# A helical minibinder on an HxlR-type helix-turn-helix protein

The binder covered a surface of an HTH hxlR-type domain-containing protein from Actinomycetota where helices rich in basic residues met a pair of strands and a proline-containing loop.

Target sequence: MEVTVSSCDVREVLDLVADKWSLFIVANLSDGPRRFTELKRAVDGVSQRMLTVTLRRLERDGILLRTVHAVMPPHVTYELTPLGTSLLHAAAPLIAWSNGNLEQVAAARAAYDAG

Starting binder: SMAERLDRYLEEAARLGAGVAAGDEEARRELKRLRREAKREFKRFRESGPSPRELAAAREAADEILDYVHYVVDENR

Predicted starting complex, target first:
């Protein structure tokens, strides 16, 4: 079966996999809700600003649910929606490919840069 | 203890957060400054080599401050 990308609307969804942080955030929500500080710690290298911006976009696109806990002091948690879980599952083969080919890509890049 | 010291940061953050809700821009700037100081205090403490129990308590206290400030400054619209 051939994969077809035939519309600008599909492109907007595919931008999630093109973003550096979105799939890492989604993966780190796979085991349940997380507070902001937990995500910041789990997603190596993400700045607070980039995490905030990315979380807002994922919420806007229906990938995660933000819940305000009205305790003292109040805080928020983030968790995957069913759509977010399906996105993670659809991206899993790509993540596996990336992990399996890190050394080969790095070697090709090094060879290119040397020449 | 470091956890008790950080709890005092949370009390001050709560006071500043009330000012942010009322539109006080100075309170907002102070809250961001308090967040930076709490991060710095926790980092120094972690680097001092505390026991695992002490570190866990301080981490949770610091996380409470940072999650609250995120709620007030970054997410509360």
């Amino acid at each position: 079966m051939e994969v077809t990308v035939s519309s600008c609307d599909v492109r907007e969804v595919l931008d999630l996999v093109a973003d550096k942080w979105s799939l890492f955030i989604v993966a780190n929500l796979s085991d349940g809700p997380r507070r902001f500080t937990e995500l910041k710690r789990a997603v190596d290298g993400v700045s607070q600003r980039m995490l905030t911006v990315t979380l807002r976009r994922l919420e806007r696109d229906g990938i995660l649910l933000r819940t305000v806990h009205a305790v003292m002091p109040p805080h928020v948690t983030y968790e995957l929606t069913p759509l977010g879980t399906s996105l993670l599952h659809a991206a899993a083969p790509l993540i596996a490919w990336s992990n399996g080919n890190l050394e080969q890509v790095a070697a090709a890049r090094a060879a290119y840069d040397a020449g | 203890s470091m956890a008790e010291r950080l709890d005092r940061y949370l009390e001050e953050a709560a006071r500043l957060g009330a000012g942010v809700a009322a539109g006080d821009e100075e309170a907002r700037r102070e809250l961001k400054r308090l967040r930076r100081e709490a991060k710095r205090e926790f980092k120094r403490f972690r680097e001092s080599g505390p026991s695992p129990r002490e570190l866990a308590a301080a981490r949770e206290a610091a996380d409470e401050i940072l999650d609250y400030v995120h709620y007030v400054v970054d997410e509360n619209r």

The 77-residue binder lay against this surface mainly through its third helix. All structures and effects on binding were computed with a model, and none was measured. Each design was made from the parent, meaning the best design up to that point.

## Helix 3 and the target's basic patch

The first design combined L66V+D67P in helix 3. Binder L66 had rested on target T37, while D67 formed a salt bridge with target R35 and hydrogen bonds to T37 and the F36 and T37 backbone. The modelled interface deteriorated sharply, leaving no reliable pose. Proline probably disturbed the helix as well as removing the carboxylate.

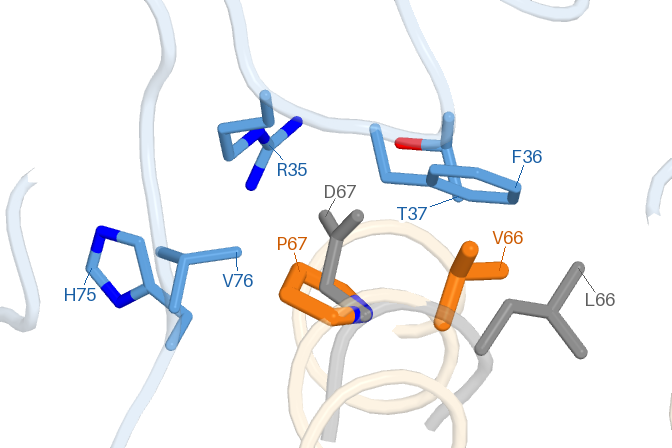
L66V+D67P laid onto the parent's pose near target R35, F36 and T37, with old side chains gray, new ones orange and target residues blue. The close-ups each come from a single predicted structure, whose polar contacts are dashed; the description keeps to bonds found in a majority of the models.

E60R+D63I replaced two acids on the same helix. Both had paired with target R35, and D63 also reached target R41 and T37. Affinity was expected to fall. The binder could not be placed with confidence, perhaps because it now offered less negative charge to these arginines.

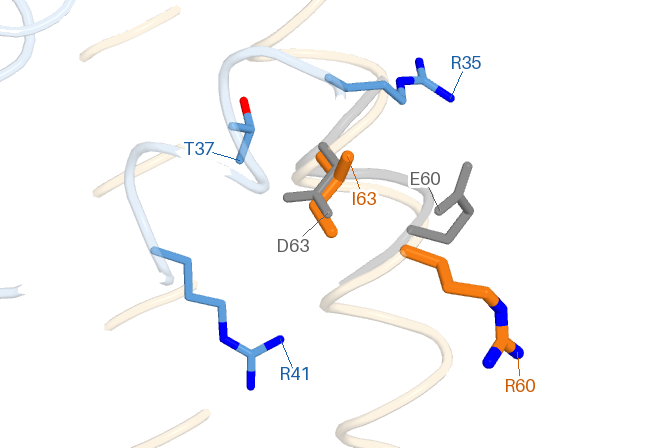
E60R+D63I beside target R35, T37 and R41.

In E60R+L66R, arginines replaced the acid facing target R35 and the leucine on target T37. This was predicted to be very damaging. No dependable pose emerged, and repulsion from the basic patch was a plausible cause.

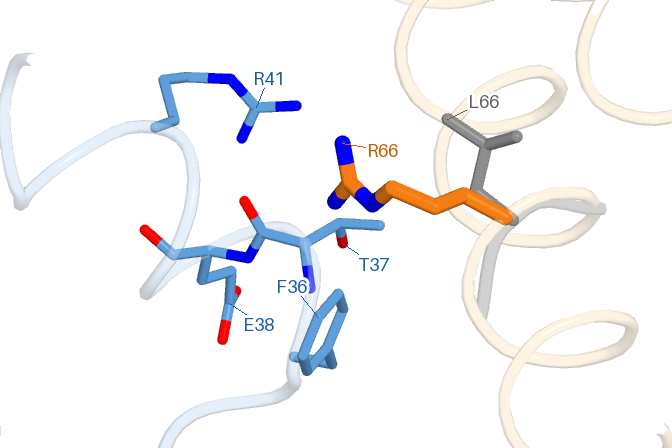
L66R overlaid on the parent's pose near target F36, T37, E38 and R41.

D67L+E75D changed the aspartate bound to target R35, F36 and T37 and shortened a glutamate that reached target R66 and Y78. A large loss of affinity was expected, and the binding geometry became uncertain. Leucine resembles aspartate in shape, but its side chain cannot form hydrogen bonds, which may have mattered here.

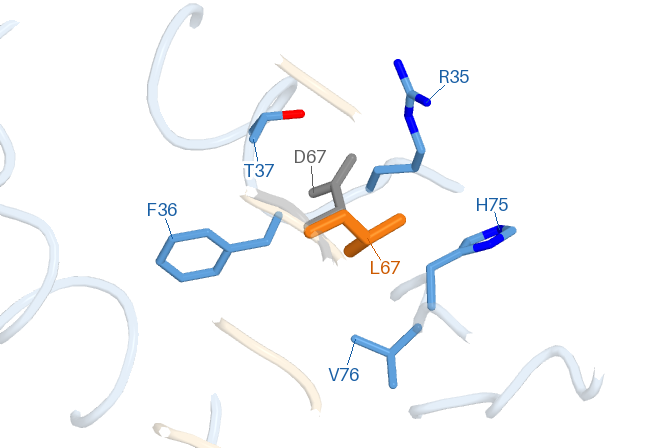
D67L on the parent's pose beside target R35, F36 and T37.

Next came H70D+R77Q. Binder H70 had leaned on target F36 and hydrogen-bonded to Y78, whereas the binder's terminal R77 had no steady partner. The modelled interface deteriorated badly, with no clear placement of the binder. Losing the histidine ring seemed the likelier cause, although neither mutation was tested alone.

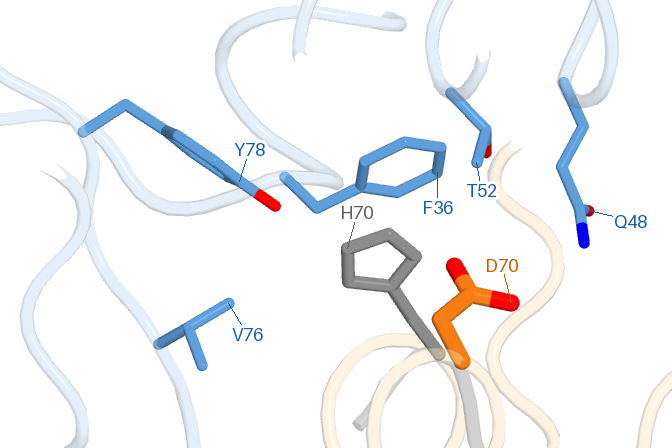
H70D superimposed on the parent's pose among target F36, Q48, T52 and Y78.

## Around target K40 and the neighbouring strands

R35N+L66E altered the binder's own R35, which lay in helix 2 against target Q48, and the leucine on target T37. The pair was expected to enhance affinity greatly, and this design became the parent. Binder E66 kept the T37 contact and added a salt bridge to target K40, while N35 only grazed Q48. Elsewhere, binder Y71 gained contact with target V76, and D74 traded its hydrogen bonds to target Q48 and R56 for a salt bridge with R56. Glutamate plausibly suited position 66 because its methylenes could pack while its charged tip reached the lysine, but the credit belonged to both mutations.

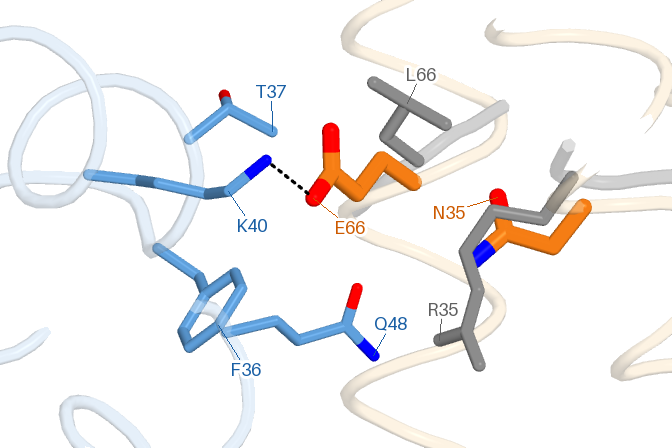
R35N+L66E with target F36, T37, K40 and Q48.

D67S+Y71S put serines in place of the aspartate at target R35 and T37 and the helix 3 tyrosine lying across target V68, P74 and V76. The change was predicted to be severely damaging and yielded no trustworthy pose. Serine was probably too small to replace the ring, and it lacked the aspartate's charge.

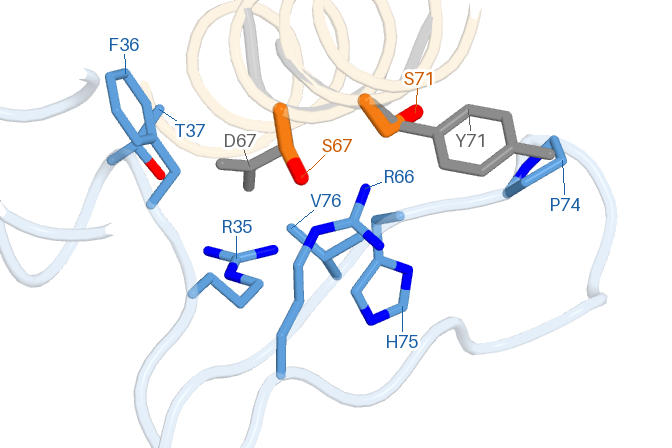
D67S+Y71S laid onto the parent's pose near target R35, T37, P74 and V76.

E66D+E75D shortened the glutamates paired with target K40 and R66, respectively. It was expected to reduce affinity substantially. Yet both salt bridges survived, and D75 added one to target R56. Nearby contacts rearranged, with binder H70 losing its hydrogen bond to target Y78 and D74 its salt bridge to R56. The shorter acids may have drawn the helix into a poorer position.

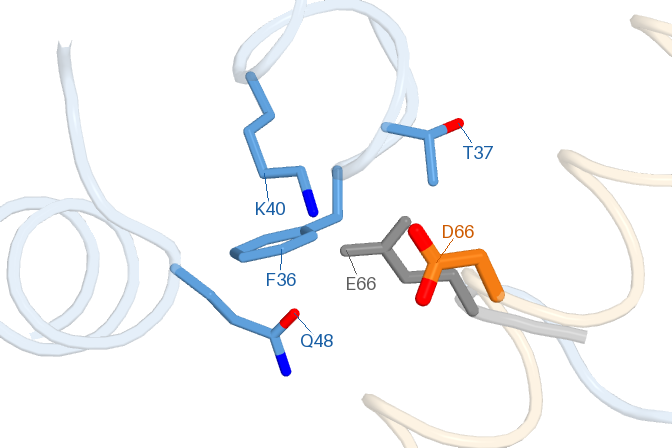
E66D next to target F36, T37, K40 and Q48.

A14V+K39E changed a helix 1 alanine with no steady contact and a helix 2 lysine that hydrogen-bonded to target Q48 but sat close to target K40. The modelled interface improved, and both mutations were carried forward. Binder E39 now formed a salt bridge with K40, and V14 brushed target M72 and P73. Turning repulsion into attraction could have helped, as could the extra nonpolar bulk near the loop.

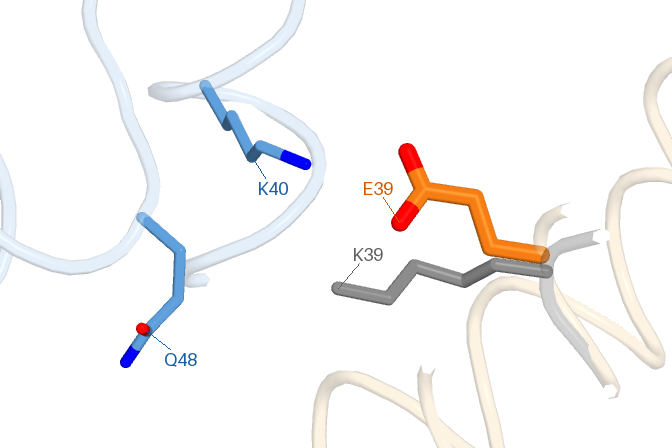
K39E with target K40 and Q48.

## The target's proline loop and arginine pair

E64R+V73L involved two helix 3 residues that had no consistent contact with the target. It was predicted to be advantageous and became the new parent. Binder R64 only skimmed target P73, and L73 still had no partner, so the contacts did not explain the gain.

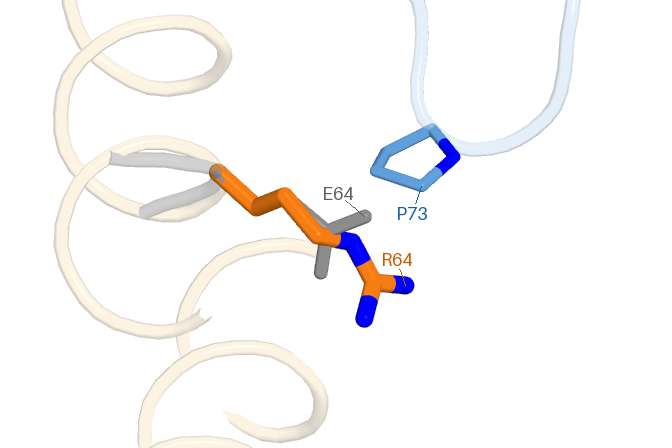
E64R near target P73.

In N35Q+Y68I, the binder's asparagine had made no steady contact, while its helix 3 tyrosine covered target P73 and P74. The modelled interface deteriorated markedly. Binder Q35 gained a hydrogen bond to target Q48, but I68 reached only P74, and D63 lost its salt bridge to target R35. Aromatic rings stack well on prolines, and isoleucine probably made a poor substitute.

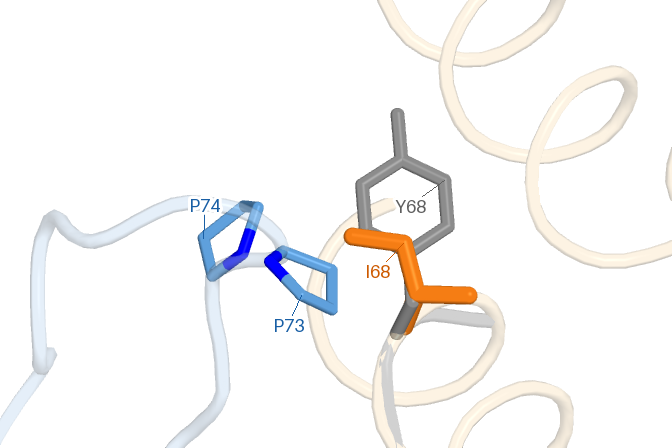
Y68I against target P73 and P74.

L10D+D63T replaced the helix 1 leucine on target P73 and the aspartate bridging target R35 and R41. A steep drop in affinity was expected. Binder D10 no longer held the proline, and T63 kept only its contact with target T37. A charge beside the nonpolar loop, or a β-branched residue within helix 3, could have been responsible.

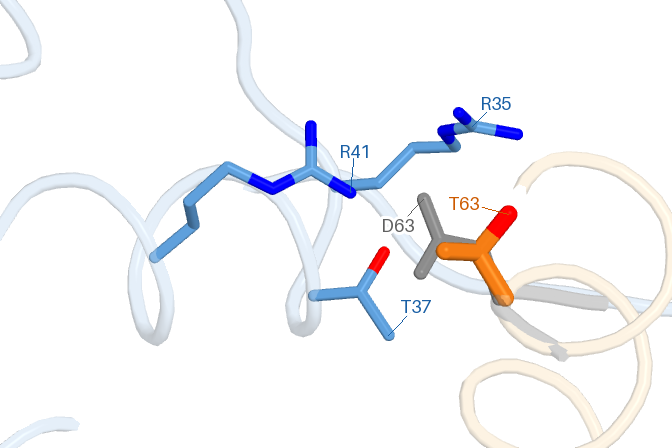
D63T beside target R35, T37 and R41.

E39K+D63N removed the acids paired with target K40 and with target R35 and R41. The combination was predicted to be tolerated, with essentially no change, and the parent was retained. Binder K39 again faced a like charge, and N63 simply rested on target T37. These salt bridges therefore seemed dispensable here, a reason not to credit the earlier gain to K39E alone.

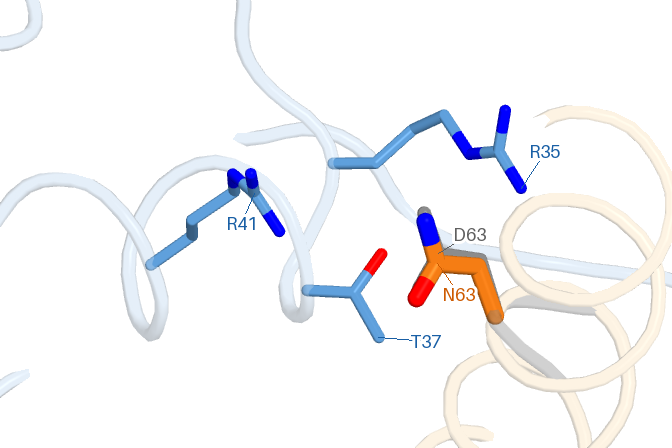
D63N with target R35, T37 and R41.

D63Q+R77Q changed the same bridging aspartate and the terminal arginine, which in this parent lay against target R56. The pair was expected to reduce affinity. Binder Q63 touched target T37, and Q77 hydrogen-bonded to R56. Since asparagine had shed the same salt bridges without evident cost, glutamine's extra length or the terminal mutation was the likelier explanation.

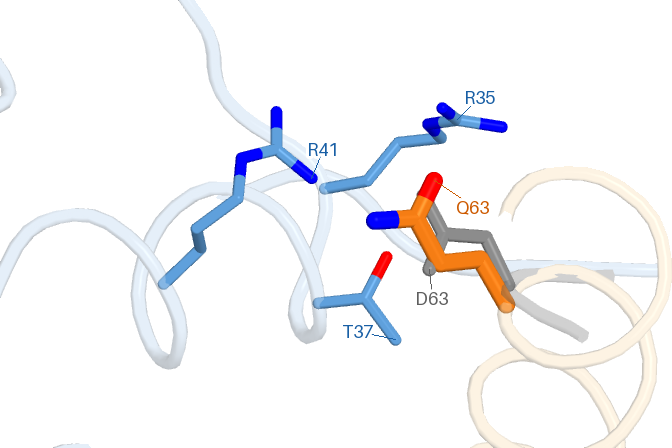
D63Q near target R35, T37 and R41.

With L10T+E60K, the residues replaced had contacted target P73 and R35, respectively. The modelled interface was about as good as before, and the parent stayed. Binder T10 preserved the proline contact, while K60 found no steady partner. Position 60 thus appeared permissive, hinting that the mutations paired with E60R had mattered more, though in a different parent.

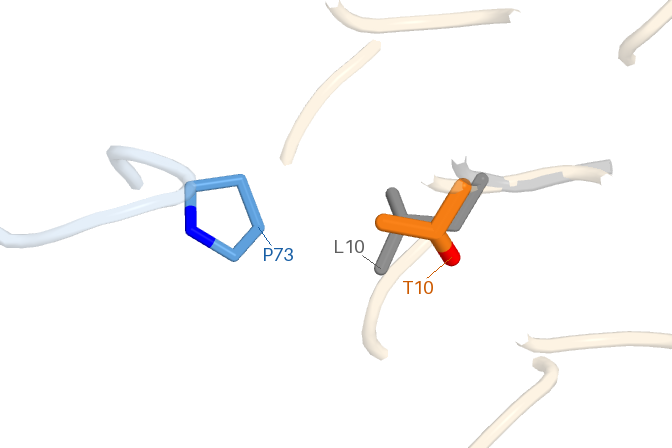
L10T against target P73.

## Around target F36 and T37

E66L+H70N exchanged two residues that both touched target F36, with E66 also reaching target T37 and K40 and H70 bonding to target Y78. The design was predicted to be damaging. Both new side chains still met F36, and L66 also lay against target T37 and Q48, but the K40 salt bridge and Y78 hydrogen bond were gone. Packing alone apparently did not make up for them.

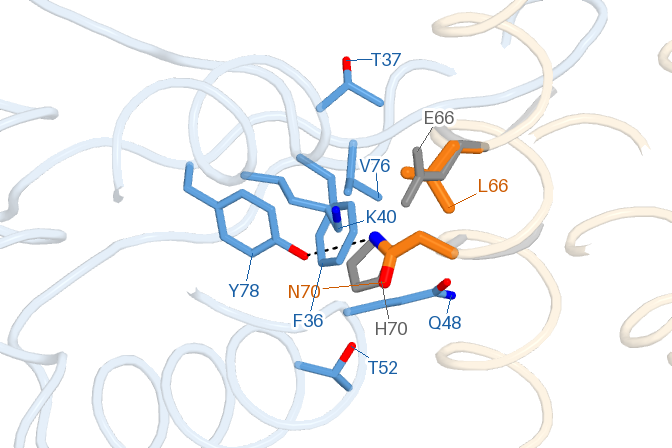
E66L+H70N among target F36, T37, K40, Q48 and Y78.

R59N+H70E replaced a helix 3 arginine lying against target R41 and the histidine at target F36 and Y78. The modelled interface deteriorated greatly. Binder N59 scarcely reached R41, and E70 stayed on F36 but hydrogen-bonded to target Q48 and T52 instead of Y78. Together with the other mutations at position 70, this suggested a preference for histidine's ring and its bond to Y78.

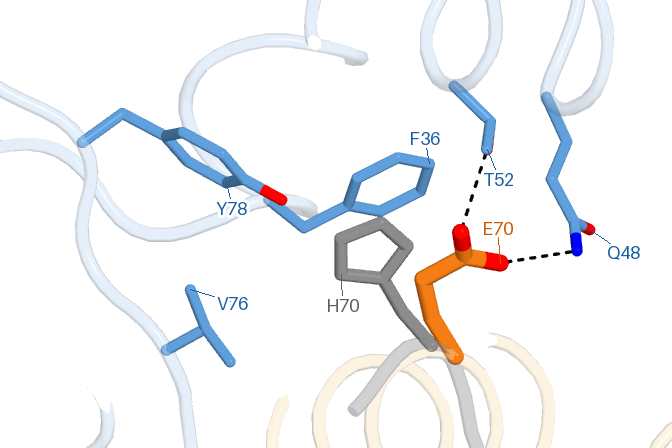
H70E with target F36, Q48, T52 and Y78.

E60P+D67Y substituted two partners of target R35, one of which, D67, also hydrogen-bonded to target T37. Affinity was expected to fall drastically, and no convincing pose remained. Proline may have distorted the helix, and tyrosine was probably too bulky for the aspartate's site.

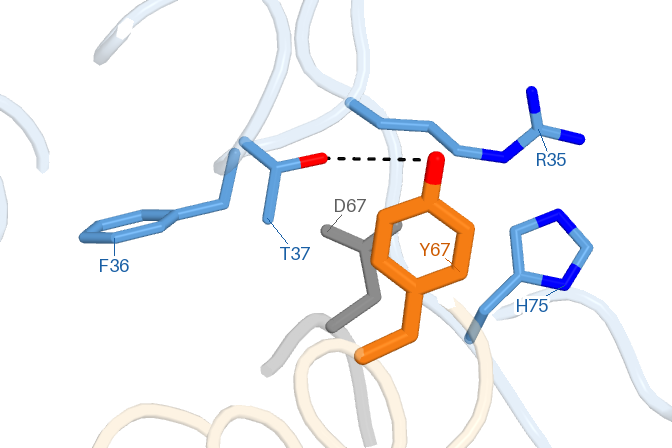
D67Y overlaid on the parent's pose near target R35, F36, T37 and H75.

D67A+R77E trimmed the aspartate at target R35 and T37 and reversed the charge beside target R56. It was predicted to be highly damaging. Binder E77 formed a salt bridge with R56, but A67 made only glancing contacts, and E60 and D63 both lost their bridges to target R35. Because alanine suits helices and adds no bulk, the loss pointed to the missing carboxylate itself.

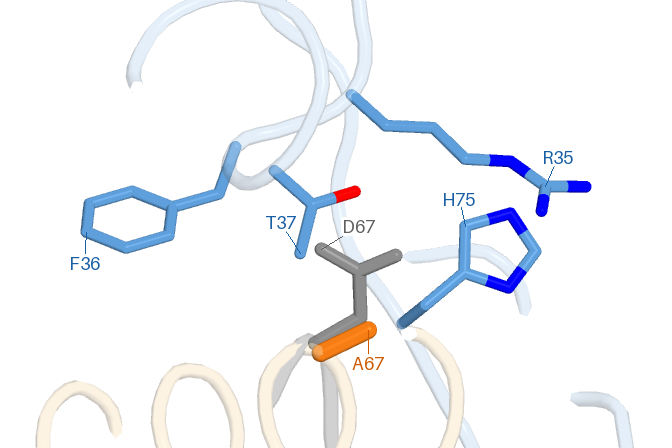
D67A beside target R35, F36, T37 and H75.

## The interface as a whole

The best design carried A14V+R35N+K39E+E64R+L66E+V73L. Its interface was modelled with confidence and was predicted to be far better than that of the starting binder.

Final binder: SMAERLDRYLEEAVRLGAGVAAGDEEARRELKRLNREAEREFKRFRESGPSPRELAAAREAADRIEDYVHYVLDENR

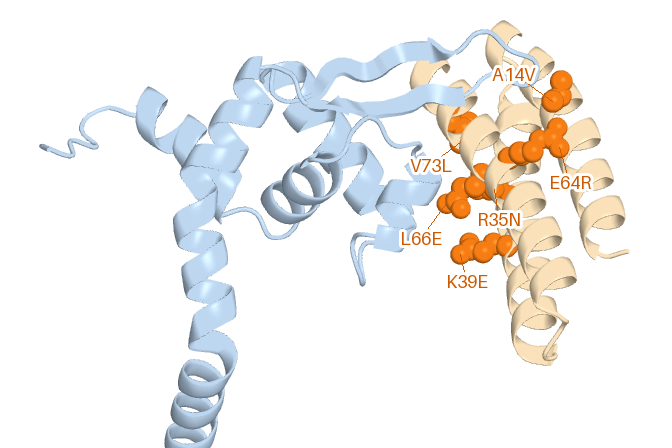
The whole final complex, with the target pale blue, the binder pale orange and side chains that differ from the start as orange spheres.

The predictions favored a binder whose third helix carried the interface, although paired mutations left each position's role an inference. At the basic patch, they favored aspartate at binder position 67 for target R35 and T37, and glutamate at 66 for target K40. Further along, they favored histidine at 70 against target F36 and Y78, tyrosines at 68 and 71 over the target's prolines and valines, and glutamate at 75 for target R66. Binder position 10 accepted leucine or threonine against target P73, and the salt bridges from positions 39, 60 and 63 appeared negotiable, with asparagine the only replacement tolerated at 63.

The predictions disfavored designs that replaced binder D67 or H70, removed either tyrosine ring, shortened the glutamates at 66 and 75, or placed arginine at 66, aspartate at 10 or proline within helix 3.